Substitutions in a minibinder against ribosomal protein uL29

An exposed phenylalanine sits on a helix of the target, large ribosomal subunit protein uL29, with a methionine, two valines and several charged residues nearby. The structures and binding outcomes described here all came from computational prediction, and none was measured.

Target sequence: MLKNLKDLTLEDMKAKRLTLKKEYMDLRFKTVVGHVENPLKKRELRRDIARLNTIIHEYAIGIRKV

Starting binder, 90 residues: NAVITEGQTQQLIAIMRDVAEVMHAAQRRLAELAALGGPESEAQDFERIRLEKQVLMSKPELAVFRNISAKNGLLRVFEEFERQDRARHQ

The predicted pose of the binder on its target:
Amino acid sequence: MLKNLKDLTLEDMKAKRLTLKKEYMDLRFKTVVGHVENPLKKRELRRDIARLNTIIHEYAIGIRKV
Amino acid sequence: NAVITEGQTQQLIAIMRDVAEVMHAAQRRLAELAALGGPESEAQDFERIRLEKQVLMSKPELAVFRNISAKNGLLRVFEEFERQDRARHQ
Repeated sequence: MLKNLKDLTLEDMKAKRLTLKKEYMDLRFKTVVGHVENPLKKRELRRDIARLNTIIHEYAIGIRKV
Repeated sequence: NAVITEGQTQQLIAIMRDVAEVMHAAQRRLAELAALGGPESEAQDFERIRLEKQVLMSKPELAVFRNISAKNGLLRVFEEFERQDRARHQ
């Protein structure tokens, strides 16, 4: 799902992160109320969010550049 | 309009509380750093950036919880979380 990250601006990456966080929160909610149909999706979302978090943090502290 | 058990209600509130507690702890530490005054050390600068990121990520998550709760007929659960959160951090 996180292919071609080099083509995304930092603002696009932040927007993608928010989208994935919304999906992850929805999935956490559905897990409690008994409507989870794709258990691998939760792991994928957590991994993708962590990767985006790392990349965005690297830009914020100057390790990653244009 | 959704019917859930008391146990499910407590699980949802616990998820919301976990996010809120991380945010509140980061906000308290940021206030402590601001109160020190003077120039920040390199370590304090990195800590401030990390904490600011934690708060920035937490606020949209809490807003999303409200929206998801409302869409599922469970806004009362989010409102109970809010009541508990205000009481804990007054």

In the starting design, the binder's first helix lay against target Arg28, Phe29, Val32 and Val33. Its second helix ran along the target from Lys21 to Phe29 and also reached target Ile61. Each variant was built on the running best, initially this design, and compared with it. All substitutions were in the binder.

M57Q+E61D left predicted binding about unchanged and was not kept. Binder Met57 had rested against target Lys21, which Gln57 only grazed. Asp61 preserved both the salt bridge from Glu61 to that lysine and the contact with target Met25, suggesting that a shorter acid could serve.

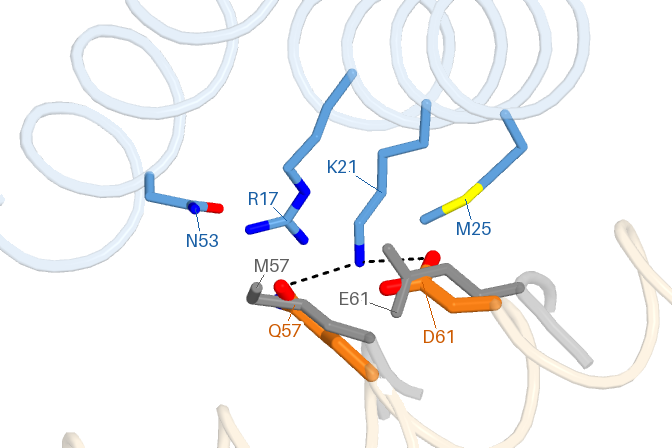
M57Q+E61D near target Arg17, Lys21, Met25 and Asn53, with old side chains gray, new ones orange and target residues blue. These views use one predicted model apiece and draw its polar contacts as dashes; the text goes by what most predictions agree on, which may be fewer bonds.

M57D+V64Q was strongly disfavored by the calculation. Binder Met57 and Val64 had lain against target Lys21 and Lys22, respectively, whereas the variant could not be placed reliably. Lysine has a long hydrocarbon stem, which the polar replacements may have covered poorly.

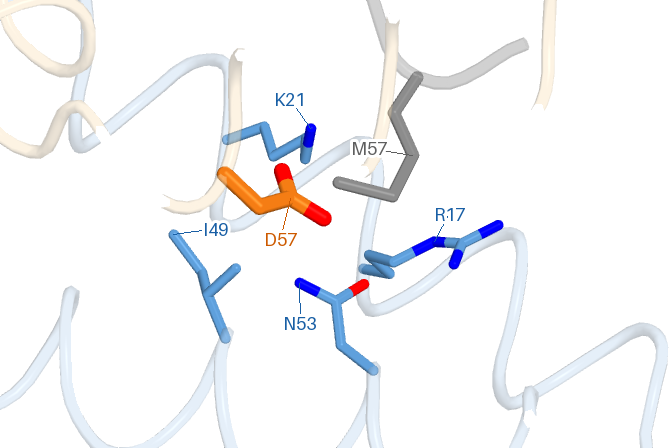
M57D, superimposed on the earlier pose, near target Arg17, Lys21, Ile49 and Asn53.

P60M+E61K gave a large predicted loss. Binder Pro60 had only brushed target Leu18, while Glu61 had paired with target Lys21. No dependable complex emerged, but replacing that pair with two positive charges was a plausible cause.

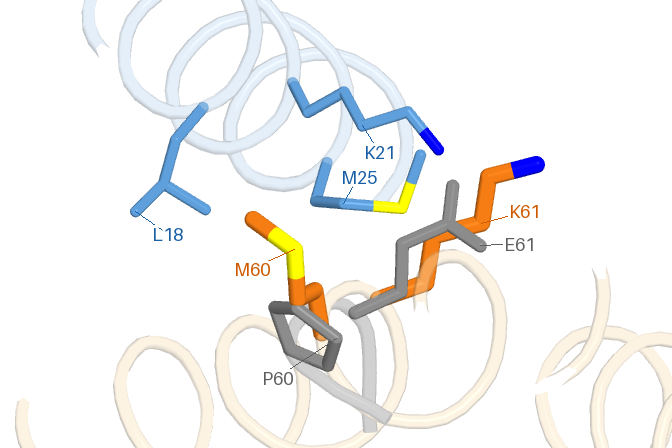
P60M+E61K, overlaid on the earlier pose, beside target Leu18, Lys21 and Met25.

K53Y+E61Y underperformed in silico. Binder Lys53 had made marginal contact with target His57, and the placement of both tyrosines was uncertain. A neutral ring at position 61 could not supply the salt bridge to target Lys21, which may have contributed.

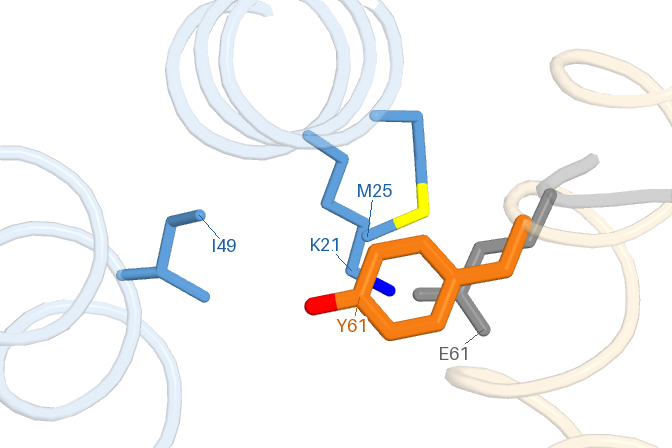
E61Y with target Lys21, Met25 and Ile49.

I15E+E61M was computed to be unfavorable. It put a charge where binder Ile15 had leaned on target Arg28 and removed the acid facing target Lys21. Either change could have mattered, and the modelled complex was too uncertain to distinguish them.

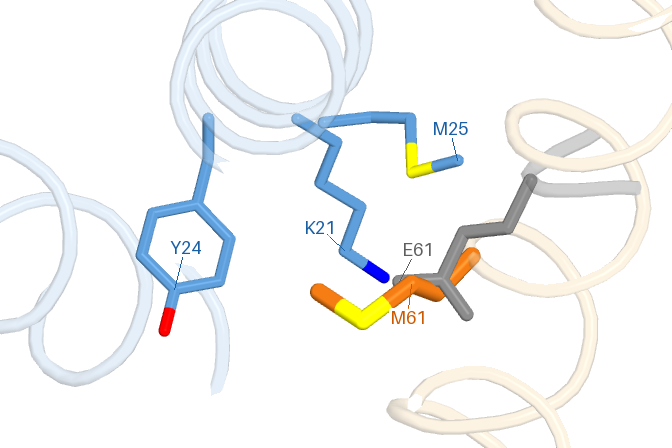
E61M with target Lys21, Tyr24 and Met25.

D45R+S69L produced a large predicted gain and became the running best. Binder Ser69 had scarcely reached target Phe29, whereas Leu69 packed against the ring. Arg45 skimmed target Ile63, where Asp45 had lacked a consistent partner, and binder Met57 lost its packing against target Lys21. Hydrophobic burial of the phenylalanine seemed the likelier explanation, although neither substitution was tested alone.

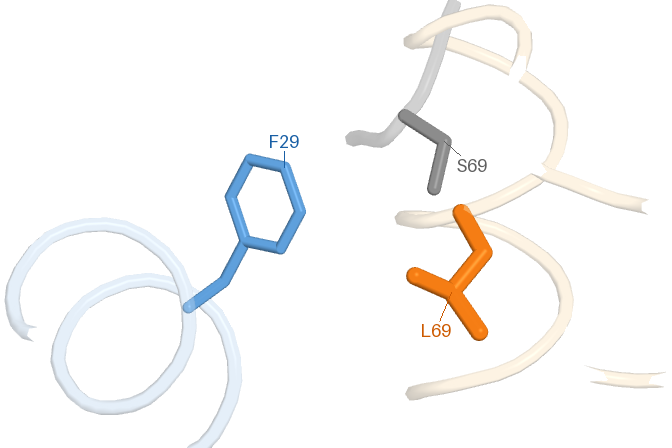
S69L beside target Phe29.

Q8L+E52L was predicted to diminish binding sharply. Binder Gln8 had hydrogen-bonded to the backbone of target Val32, which a leucine side chain cannot do, while Glu52 had lain at the fringe of target His57 and Ile61. Without a trustworthy structure, the lost bond remained only a possible cause.

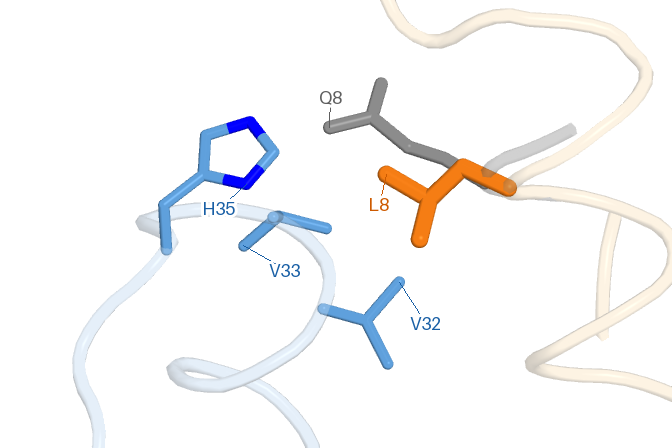
Q8L, superimposed on the earlier pose, near target Val32, Val33 and His35.

I68V+L74I brought a predicted loss. Binder Ile68 had spanned target Met25, Asp26 and Phe29, but the smaller valine retained only the phenylalanine. Position 74 met that ring before and after, so the shorter reach at 68 appeared more consequential.

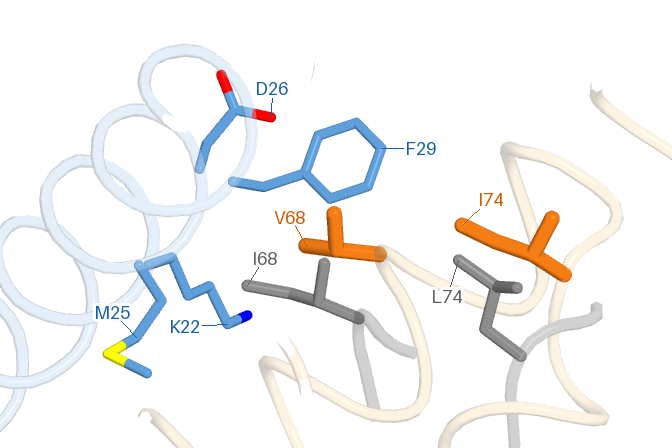
I68V+L74I with target Lys22, Met25, Asp26 and Phe29.

L56F+L69R was computed to be highly unfavorable. Binder Leu56 had sat against target His57 and Leu69 against target Phe29, and the variant had no well-defined binding mode. A charge beside the phenylalanine could have been costly, as could the bulkier ring at 56.

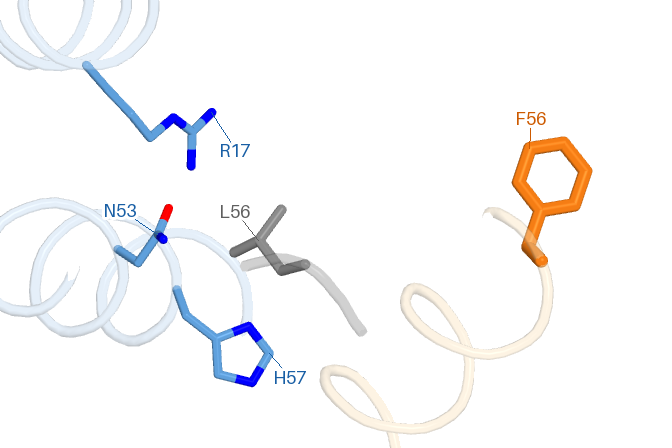
L56F, overlaid on the earlier pose, near target Arg17, Asn53 and His57.

R45V+N72Y was disfavored by the calculation. Binder Val45 gave up the arginine's glancing contact with target Ile63, and Tyr72 met target Phe29 as Asn72 had. Binder Glu61 also stopped packing against target Met25. These modest changes did not clearly explain the result.

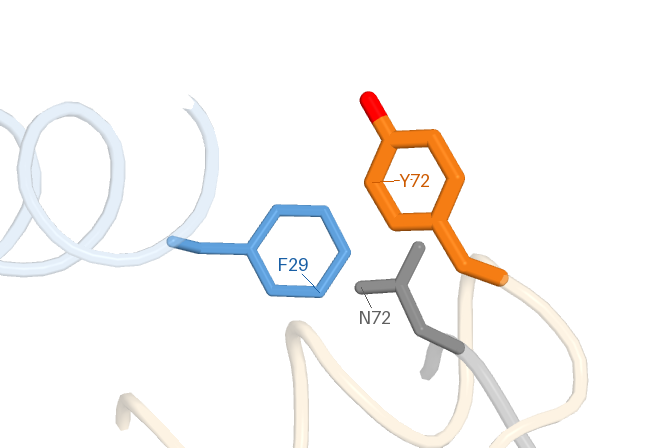
N72Y beside target Phe29.

I15M+N72I underperformed badly in silico. Binder Met15 reached target Met25 and Phe29 as well as Arg28, while position 72 moved from target Phe29 to Val33. The binder shifted, separating its Ile49, Val64 and Ile68 from target Ile61, Lys22 and Met25, respectively, although its Met57 gained target Leu18. The new contacts apparently came at the expense of the overall fit.

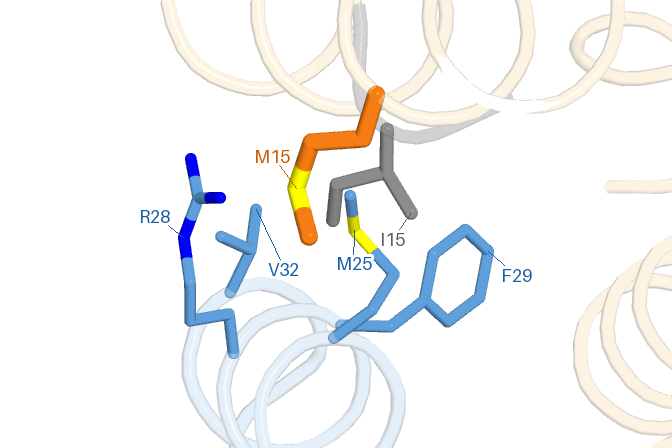
I15M with target Met25, Arg28, Phe29 and Val32, the old binder overlaid on the new pose.

I49L+L69V was predicted to diminish binding. Binder position 49 still contacted target Ile61, and position 69 still contacted target Phe29, so the partners alone offered no explanation. Valine may have covered the ring less fully, or leucine may have fitted less closely at 49.

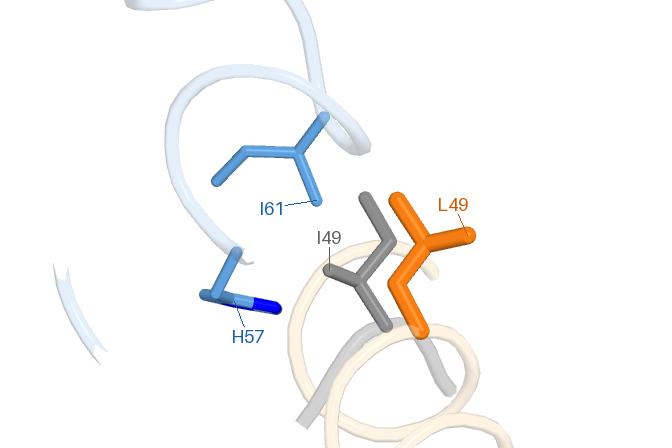
I49L near target His57 and Ile61, the old binder superimposed on the new pose.

F46H+K53D was favored by the calculation and carried forward. In the running best, binder Lys53 had rested on target Thr54 and His57; Asp53 instead formed a salt bridge with target Arg17. His46 lay against target Ile61, whereas Phe46 by then had no stable partner. Binder Arg45 gained a hydrogen bond to the backbone of target Ile61, and binder Ile15 and Ile49 picked up target Met25 and Ala60, respectively, while binder Val64 lost that methionine. Better charge pairing probably helped, but its share was not isolated.

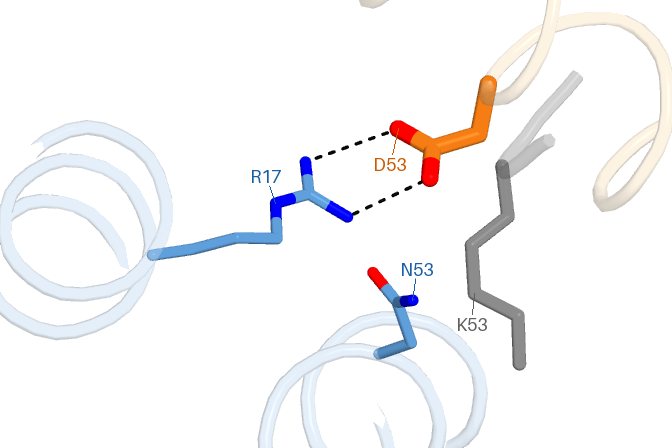
K53D near target Arg17 and Asn53, the old binder overlaid on the new pose.

E61D+V64I was computed to be neutral and was not retained. Binder Asp61 kept the salt bridge to target Lys21, and Ile64 extended the valine's contact with target Lys22 to Lys21 and Met25. Binder Ile15 lost that methionine, perhaps offsetting the added packing.

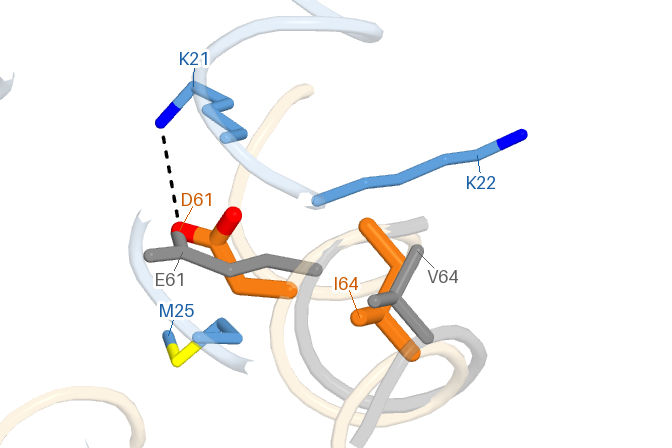
E61D+V64I with target Lys21, Lys22 and Met25.

F65M+L74P resulted in a predicted loss. Binder Phe65 and Leu74 had both bordered target Phe29; Met65 held only target Met25, and Pro74 had no lasting contact. Binder Ile15 and Ile68 also lost packing, although Met57 and Pro60 gained target Leu18. Uncovering the ring was a likely cost, and proline may have disturbed the binder's third helix.

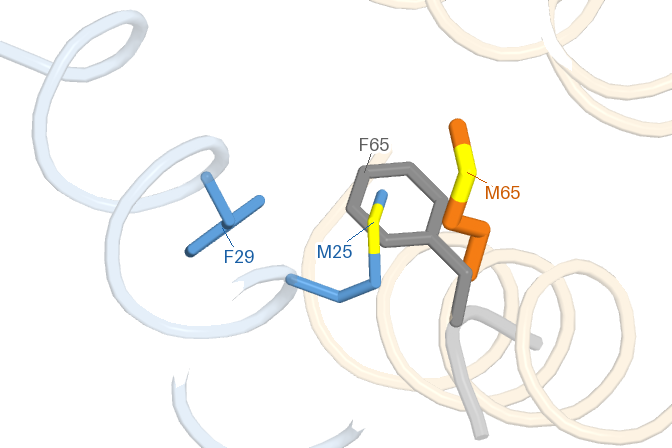
F65M beside target Met25 and Phe29.

P60V+V64I was predicted to boost binding and was kept. Binder Ile64 again spanned target Lys21, Lys22 and Met25, while Val60, like the proline, only grazed target Leu18. Binder Met57 gained that leucine, and Ile15 and Glu61 lost target Met25. Since V64I had been neutral alongside E61D, the accompanying substitution evidently mattered: removing proline may have steadied the helix, or Asp61 may have masked a benefit earlier.

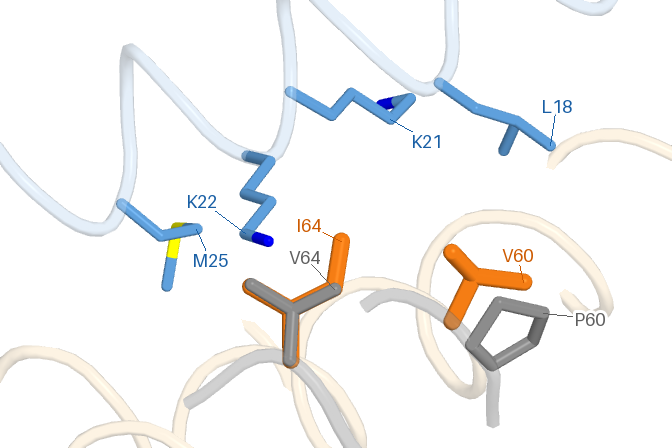
P60V+V64I with target Leu18, Lys21, Lys22 and Met25.

The best design overall carried D45R+F46H+K53D+P60V+V64I+S69L. It showed a large predicted gain over the start and had a confidently modelled interface.

Final sequence: NAVITEGQTQQLIAIMRDVAEVMHAAQRRLAELAALGGPESEAQRHERIRLEDQVLMSKVELAIFRNILAKNGLLRVFEEFERQDRARHQ

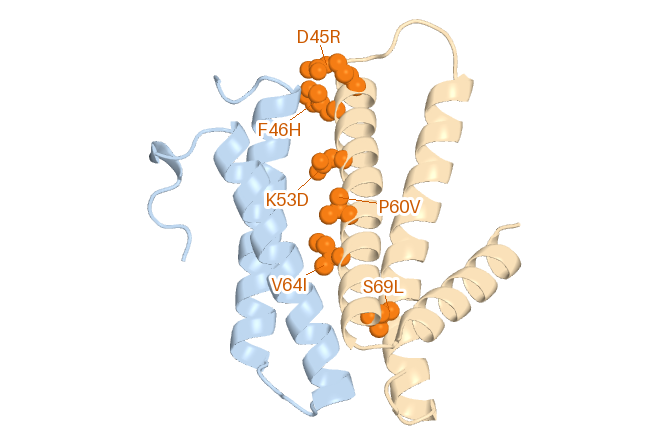
The final complex, with the target pale blue, the binder pale orange and side chains that differ from the start as orange spheres.

Taken together, the predictions favored a hydrophobic enclosure around target Phe29 and Met25, built from binder Ile64, Phe65, Ile68, Leu69 and Leu74, with Asn72 alongside. They also favored acids opposite the target's basic residues: binder Asp53 facing Arg17, and glutamate or aspartate at 61 facing Lys21. At one end of the site, binder Gln8 hydrogen-bonded to the backbone of target Val32, supported by nonpolar Leu12 and Ile15. At the other, binder Arg45, His46 and Ile49 gathered around target Ile61.

Because substitutions came in pairs, the features to avoid remained inferences. The calculations disfavored variants with smaller side chains at binder positions 68 or 69, a charge at 69, no acid at 61, no hydrogen-bonding side chain at 8, bulky hydrophobic replacements at 72, or proline at 74.